Mutating a nanobody against a peptidoglycan binding domain-containing protein

The target, a peptidoglycan binding domain-containing protein from Alphaproteobacteria: MQVNAGGNAIKILQRLMQNFGQNLTVDGALGPKTCKIAHELWAQAPDHTVDAYGIARRNYYYQLADRRATSRKYARRRDGGKGGWIRRAEEFISPRFQLTDMEHQQRTASWA

The starting nanobody and first parent, numbered sequentially: EVQLVESGGGLVQAGGSLRLSCVASGILSYDGYPAWYRQPPGNERDWVATIFVGLTFVADSVKGRFTVSRDNAKNTLYLQMNSLEPEDTATYYCWDDFGKIWGQGTLVTVSS

This is the structural model for those sequences.
């Protein structure tokens, strides 16, 4: 059974917007402010917005595993390689923005 | 390990311009949202601008005056500051969201 990234694609989008300094609540609801910012991102660069969202989804999985040691096995395999959460998230990220094995190893180096 | 070095700060008269640089010595962008923050004397750090995957956002207080940009070949983040005002006086910091690392800061003083 696959666990979604917090079960709500809208919350991932809202967290991305917070990383762009926007003052909004991460509540999973498509309110007027969320819609306005989404339109601004899309109007600026649609292809970049798709990649930005995909990377935000991947980062959410890493951050979840940072907080929950029992979830780390879904983000990092026993051999240190990318876990299923990361591989599935990267299916929707342009290859040039996907992590290399070294980058992944560095990202997870602090996990015991 | 990422290290961040800011430069370009100084004393400037109101209405003047400065360009800040932040040079990173490591992998800056693979799951981070590089950004500029500033800390006015005696105050908290405030978000200024973020650039990610070609998308940019700047704080409302500096919109139209500040522009964030990035040179991936030089692994450098820039902040172009125009029409500077005394309230822009602050120490400006580069931030790497991945490593949770601040640069040392560069002081900008805007005199009237």
């Amino acid at each position: 059974m696959q666990v979604n990234a917090g079960g709500n694609a809208i919350k991932i989008l809202q967290r991305l917007m917070q990383n762009f300094g926007q003052n909004l609540t991460v509540d999973g609801a498509l309110g007027p402010k969320t819609c306005k910012i989404a339109h601004e991102l899309w109007a600026q660069a649609p292809d970049h917005t798709v990649d930005a969202y995909g990377i935000a989804r991947r980062n959410y999985y890493y951050q979840l595993a940072d907080r929950r040691a029992t979830s780390r096995k879904y983000a990092r395999r026993r051999d240190g390689g990318k876990g299923g959460w990361i591989r599935r998230a990267e299916e929707f990220i342009s290859p040039r923005f996907q992590l290399t094995d070294m980058e992944h190893q560095q990202r997870t180096a602090s996990w015991a | 390990e990422v290290q961040l070095v800011e430069s370009g700060g100084g004393l400037v008269q109101a209405g003047g311009s400065l360009r800040l640089s932040c040079v990173a010595s490591g992998i800056l962008s693979y799951d981070g949202y590089p950004a500029w923050y500033r800390q006015p004397p005696g105050n908290e750090r405030d978000w200024v601008a973020t650039i990610f995957v070609g998308l940019t956002f700047v704080a409302d207080s500096v919109k139209g005056r500040f522009t964030v940009s990035r040179d991936n070949a030089k692994n450098t983040l820039y902040l172009q500051m125009n029409s500077l005002e005394p309230e822009d006086t602050a120490t400006y910091y580069c931030w790497d969201d991945f490593g949770k690392i601040w640069g040392q800061g560069t002081l900008v003083t805007v005199s009237s």

All structures and binding outcomes here are computed predictions, and none has been measured.

Can you tell me whether binding gets worse or better with the nanobody mutant Y33→H + T50→N + G54→L?

Prediction: Worse, most likely. In the parent, Y33 rests against target L16 and N19, T50 hydrogen-bonds to the target's N19 backbone, and G54 grazes target Q44 and H48. The mutant cannot be placed reliably, so no single mutation can be blamed.

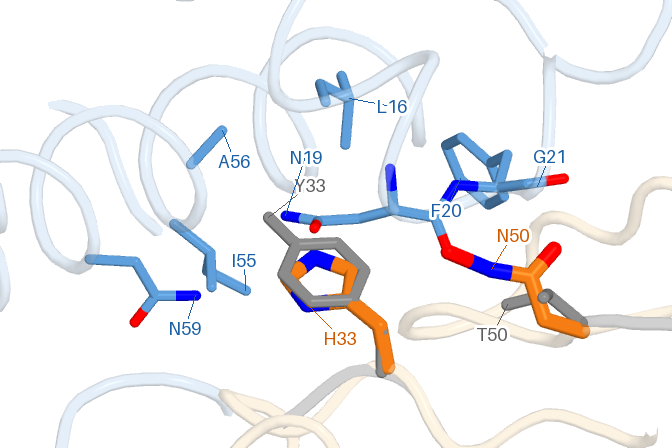
Y33→H and T50→N near target L16, N19 and F20, with old side chains gray, new ones orange and target residues blue. The close-ups each come from a single predicted structure, whose polar contacts are dashed; the discussion ignores those that don't recur across predictions.

Briefly: F52→I and binding?

Prediction: Little effect, and the parent stays. In CDR2, isoleucine keeps the ring's contacts with target F20 and A52 but loses target I55. A backbone hydrogen bond from binder V53 to target H48 also goes, at no evident cost.

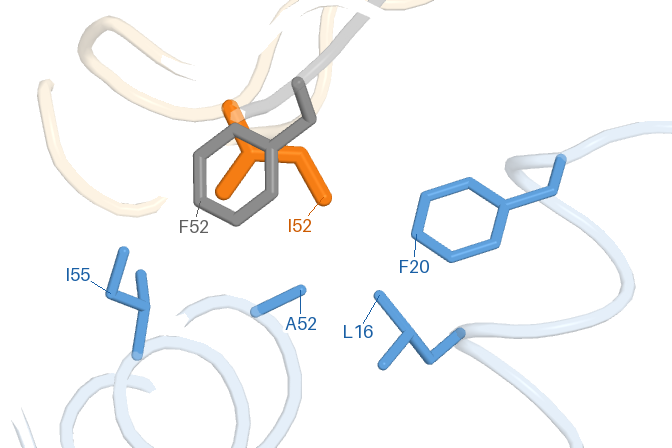
F52→I beside target F20, A52 and I55.

In which direction does D31→R + L55→V push binding?

Prediction: Upward, and this mutant becomes the parent. In CDR1, D31 forms a salt bridge with target R107; as the pose shifts, R31 pairs with target E103 instead, leans on L99 and adds a backbone hydrogen bond to R58. V55 keeps only target H48, giving up leucine's contacts with F20, L41, Q44 and T49. The arginine is a plausible source of the gain, but the mutations are not separated.

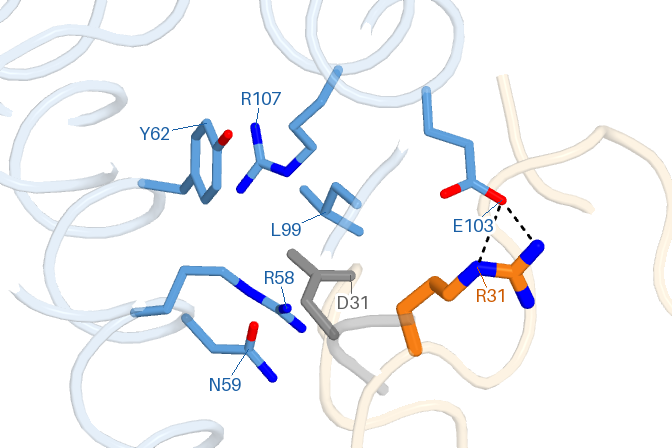
D31→R among target R58, L99, E103 and R107.

Rate G99→Y as positive, negative, or null for affinity.

Prediction: Null, most likely, so the glycine stays. G99 in CDR3 has no lasting contact, whereas tyrosine hydrogen-bonds to target Q106 and lies against R107. Binder L28 meanwhile leaves target E103, perhaps offsetting the gain.

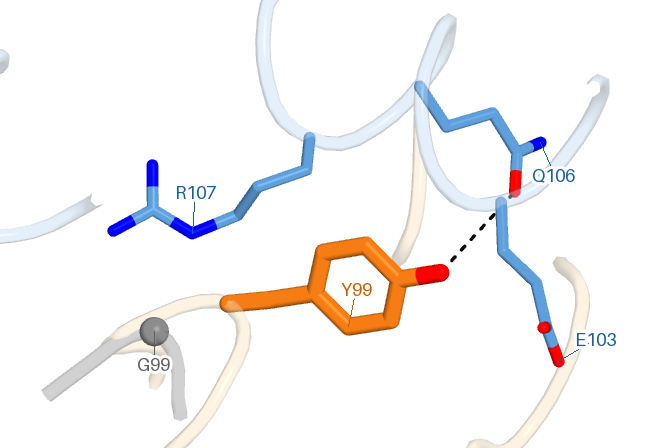
G99→Y near target E103, Q106 and R107.

Does binding get worse or better with F52→P + V55→L + D97→T?

Prediction: Much worse, most likely. The parent's F52 sits among target F20, D51, A52 and I55, V55 touches target H48, and D97 makes a backbone hydrogen bond to target Q63. No dependable model of the mutant complex emerges. Proline could distort CDR2, though its effect is not isolated.

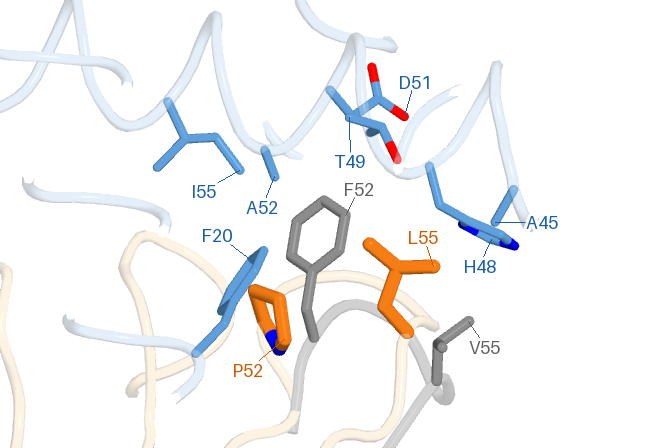
F52→P and V55→L near target F20, H48, A52 and I55.

Briefly: F98→Y and binding?

Prediction: Impairs it severely. F98 in CDR3 nestles among target N59, Y62, L99 and R107. Tyrosine gains hydrogen bonds to target Q63 and R107 but loses Y62 and L99, suggesting that its hydroxyl pulls the ring from a more valuable nonpolar seat.

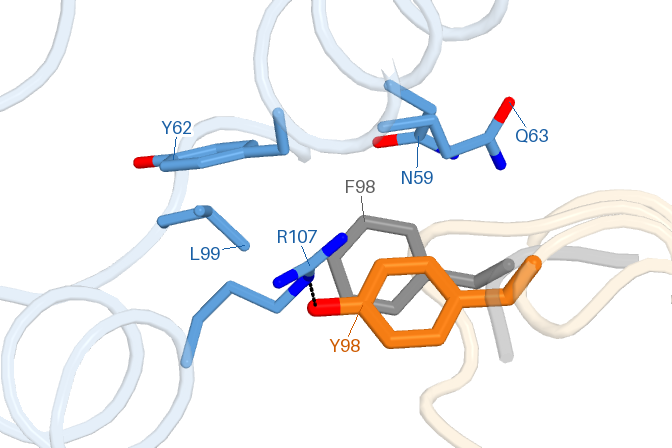
F98→Y among target N59, Y62, Q63, L99 and R107.

In which direction does I27→V + T50→I push binding?

Prediction: Sharply downward. In CDR1, the shorter valine keeps target Q106 but no longer reaches M102 or E103. I50 still touches target N19 and F20, but lacks threonine's hydroxyl and its hydrogen bond to the N19 backbone. Either loss could matter.

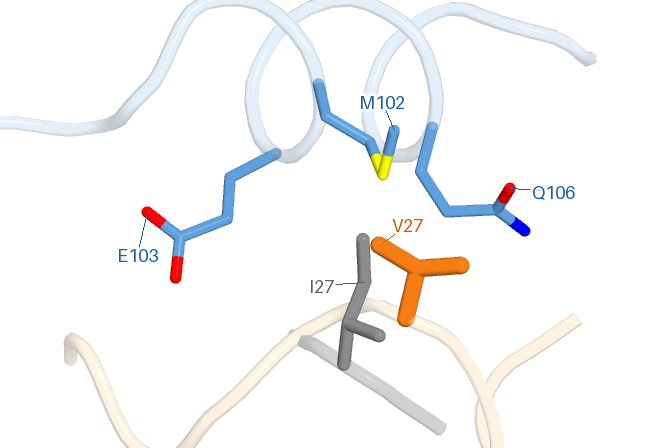
I27→V beside target M102, E103 and Q106.

Rate R31→Q + V53→W as positive, negative, or null for affinity.

Prediction: Negative, most likely. Glutamine reduces the salt bridge with target E103 to a hydrogen bond and drops the backbone bond to target N59. In CDR2, W53 keeps valine's contact with target F97 but loses H48. The lost charge pairing may contribute, as may the added bulk.

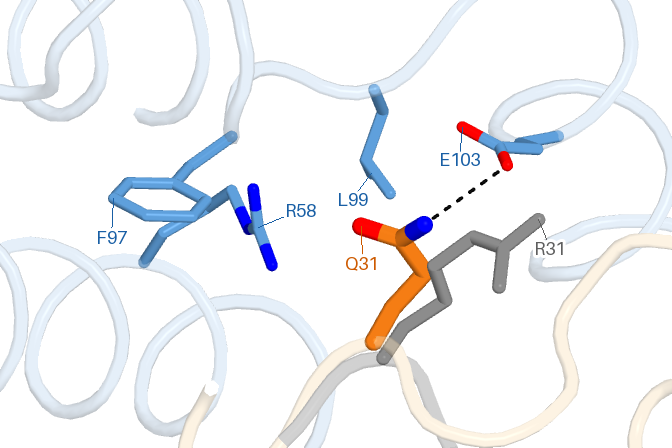
R31→Q near target R58, L99 and E103.

Can you tell me whether binding gets worse or better with Y33→K + F52→Y + F57→I?

Prediction: Far worse, most likely. The parent's rings all surround target F20, with Y33 and F52 also covering target A52 and I55, and F57 reaching L41 and Q44. The mutant's placement is uncertain, but disturbing this whole cluster plausibly removes an anchor.

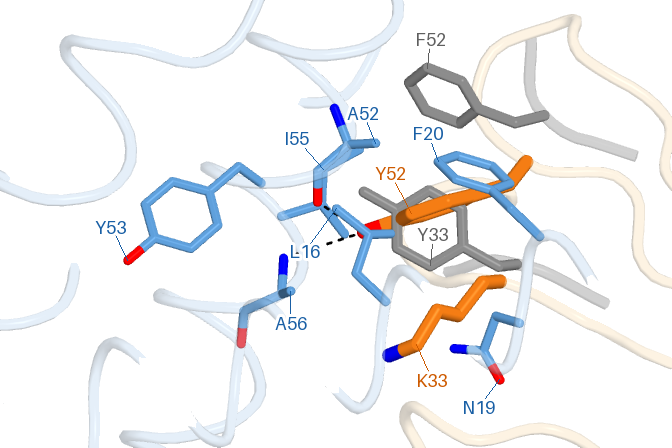
F52→Y and Y33→K around target L16, F20, A52 and I55.

Briefly: D97→F and binding?

Prediction: Impairs it greatly. D97 makes a backbone hydrogen bond to target Q63, and with phenylalanine there is no trustworthy arrangement to inspect. A large nonpolar ring may simply not fit this part of CDR3.

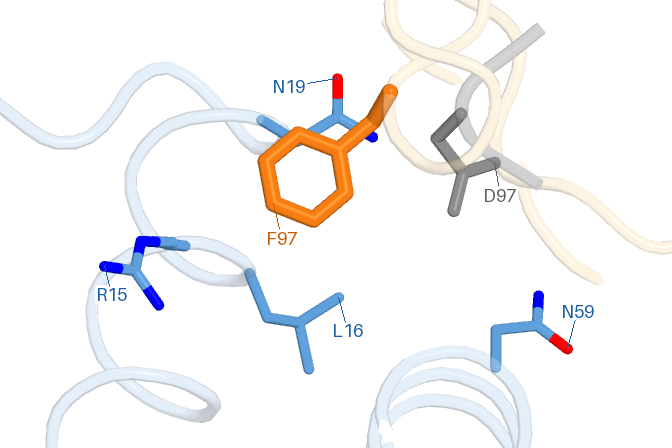
D97→F near target R15, L16, N19 and N59.

In which direction does F57→D push binding?

Prediction: Downward. F57 in CDR2 covers target F20, L41 and Q44, while aspartate only brushes F20 and Q22. Binder V53 regains its backbone hydrogen bond to target H48, but that apparently cannot replace the nonpolar contact.

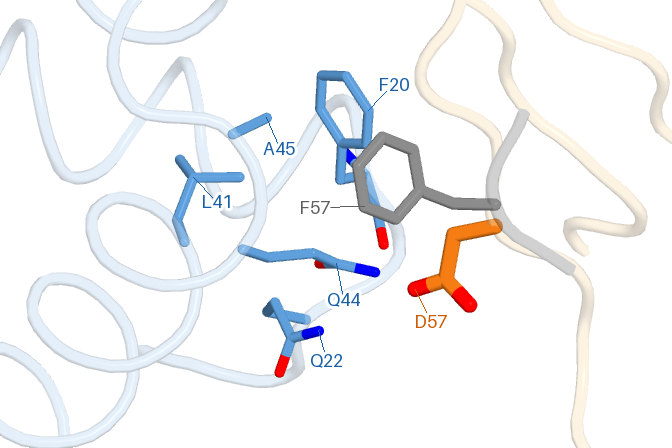
F57→D near target F20, Q22, L41 and Q44.

Rate R31→P as positive, negative, or null for affinity.

Prediction: Negative, most likely. Proline still touches target L99 but forfeits the salt bridge to E103 and the backbone hydrogen bonds to R58 and N59. Together with the glutamine mutant, this suggests that arginine's charge and reach are useful here.

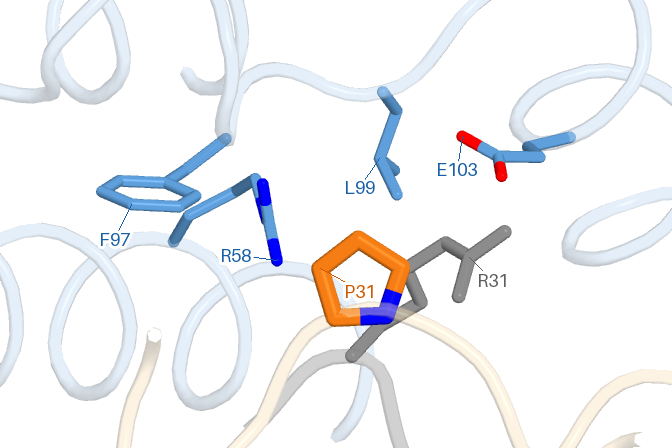
R31→P beside target R58, L99 and E103.

Does binding get worse or better with F57→Y?

Prediction: Worse, most likely. Tyrosine holds on to target F20 but loses L41 and Q44. Since aspartate loses them too, the site seems to prefer a wholly nonpolar side chain.

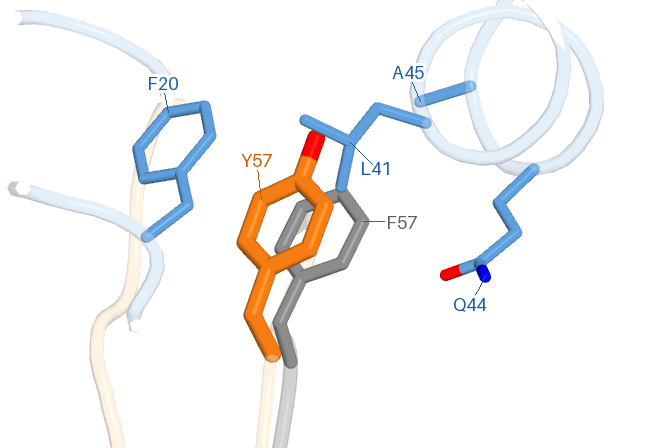
F57→Y near target F20, L41 and Q44.

Briefly: V53→S + D97→S + F98→L and binding?

Prediction: Improves it, making this mutant the parent. S53 trades contact with target H48 for a hydrogen bond to R96. S97 keeps the backbone bond to target Q63 and adds hydrogen bonds to N59. L98 retains phenylalanine's neighbors, including target Y62 and L99, and gains a backbone bond to R107. Binder framework residues Y37 and W47 also bond to target N19. Small polar and nonpolar residues seem well matched to their sites, but the credit cannot be divided.

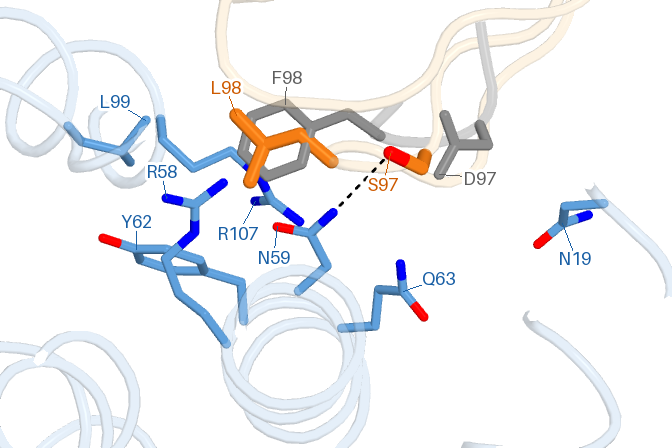
F98→L and D97→S among target N59, Y62, Q63, L99 and R107.

In which direction does S53→D push binding?

Prediction: Nowhere; it stays about level, and serine remains. Aspartate turns the hydrogen bond with target R96 into a salt bridge and adds a hydrogen bond to H48. The cost of stripping water from a charge may cancel those gains.

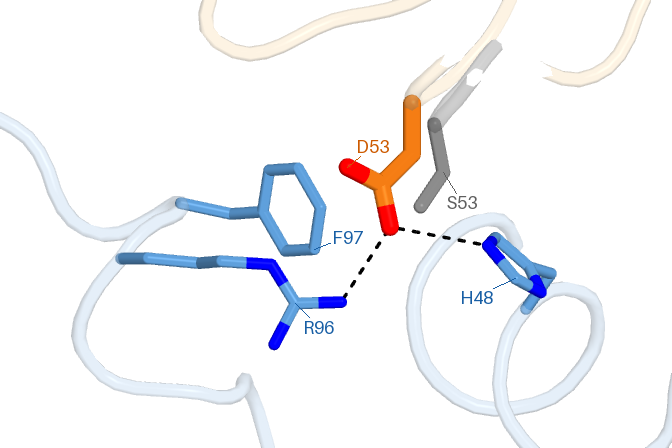
S53→D beside target H48, R96 and F97.

Rate F52→L as positive, negative, or null for affinity.

Prediction: Strongly negative, most likely. Leucine keeps target F20, H48, A52 and F97 but loses D51 and I55. Isoleucine also lost target I55 in an earlier parent with little effect, so the contacts do not fully explain this drop. Side-chain shape or the changed parent may matter.

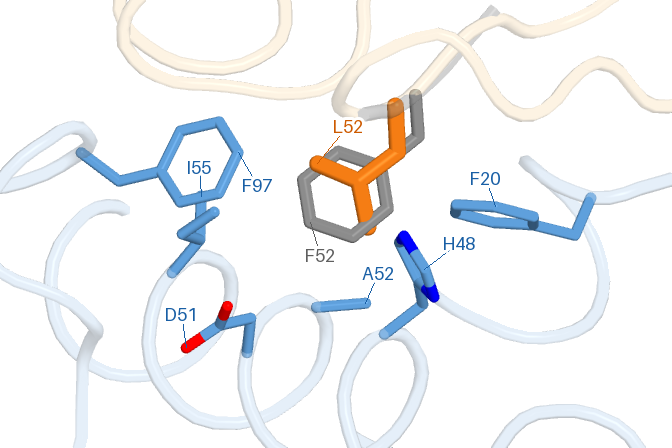
F52→L among target F20, D51, A52 and I55.

Can you tell me whether binding gets worse or better with K100→N?

Prediction: Better, most likely, and the mutation is carried forward. Both CDR3 residues touch target Q63, but lysine also puts a positive charge near target R15. Neutral asparagine probably relieves that repulsion, and binder Y30 gains a hydrogen bond to target E103.

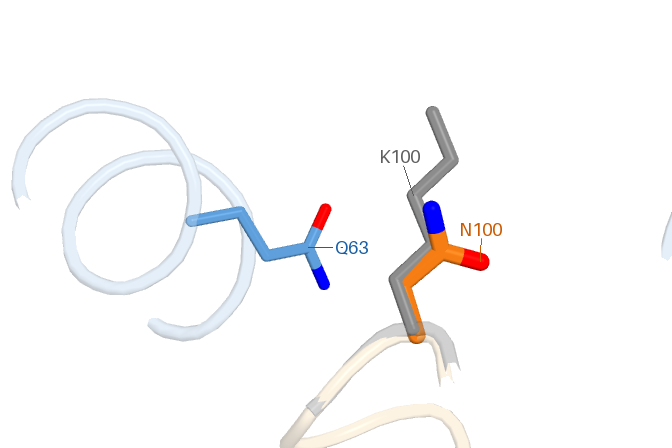
K100→N beside target Q63.

Briefly: V55→W and binding?

Prediction: Improves it, and tryptophan joins the parent. Valine hardly reaches target H48, whereas the large ring spreads over target F20, L41, Q44, A45 and H48 and hydrogen-bonds to Q44. Filling this space appears to outweigh the lost bond between binder S53 and target R96.

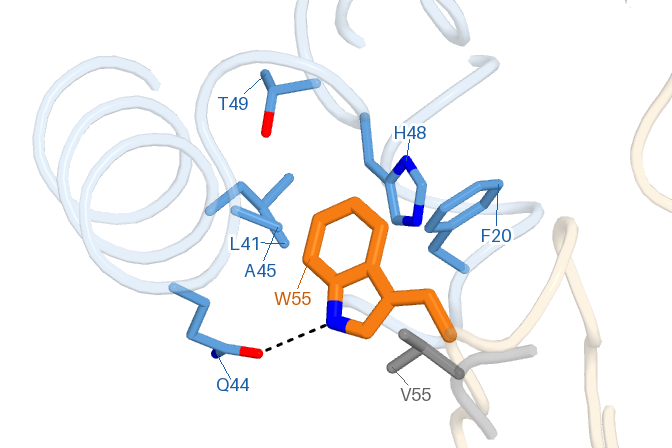
V55→W among target F20, L41, Q44, A45 and H48.

In which direction does Y33→I push binding?

Prediction: Downward, so tyrosine stays. Isoleucine keeps target F20 and I55 and picks up A52, but loses L16, N19 and A56. Binder F52 also slips off target F20, suggesting that the tyrosine both covers the target and supports its neighbor.

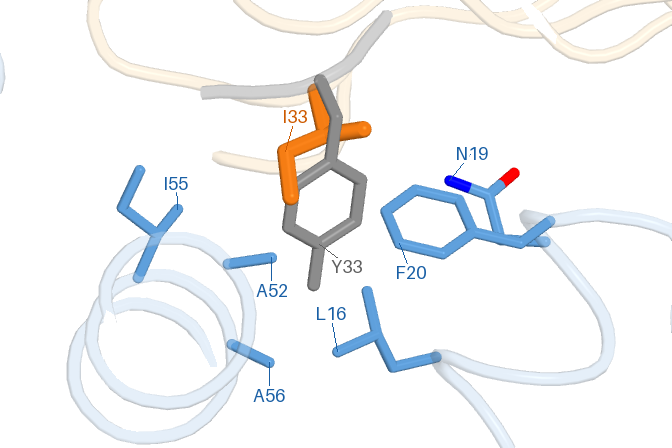
Y33→I near target L16, N19, F20, I55 and A56.

The best design carries D31→R + V53→S + L55→W + D97→S + F98→L + K100→N. Its interface is modelled with confidence, and it is predicted to bind far better than the starting nanobody.

Its sequence: EVQLVESGGGLVQAGGSLRLSCVASGILSYRGYPAWYRQPPGNERDWVATIFSGWTFVADSVKGRFTVSRDNAKNTLYLQMNSLEPEDTATYYCWDSLGNIWGQGTLVTVSS

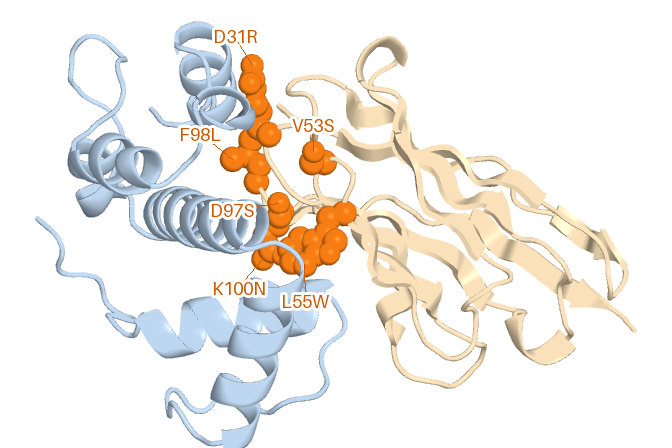
The final complex, with the target pale blue, the binder pale orange and side chains that differ from the start as orange spheres.

What does this target want? The predictions favor an aromatic cluster around target F20, made of binder Y33, F52, W55 and F57, with T50 hydrogen-bonding to the target's N19 backbone. They also favor arginine at binder position 31 opposite target E103, a small polar residue at 97 by target N59 and Q63, a nonpolar one at 98 against target Y62 and L99, and a neutral one at 100 near target R15.

They argue against polar groups at binder position 57, tyrosine at 98, a bulky ring at 97, isoleucine at 33 and leucine at 52. Extra polar contacts at 53 or 99 bring no clear predicted benefit.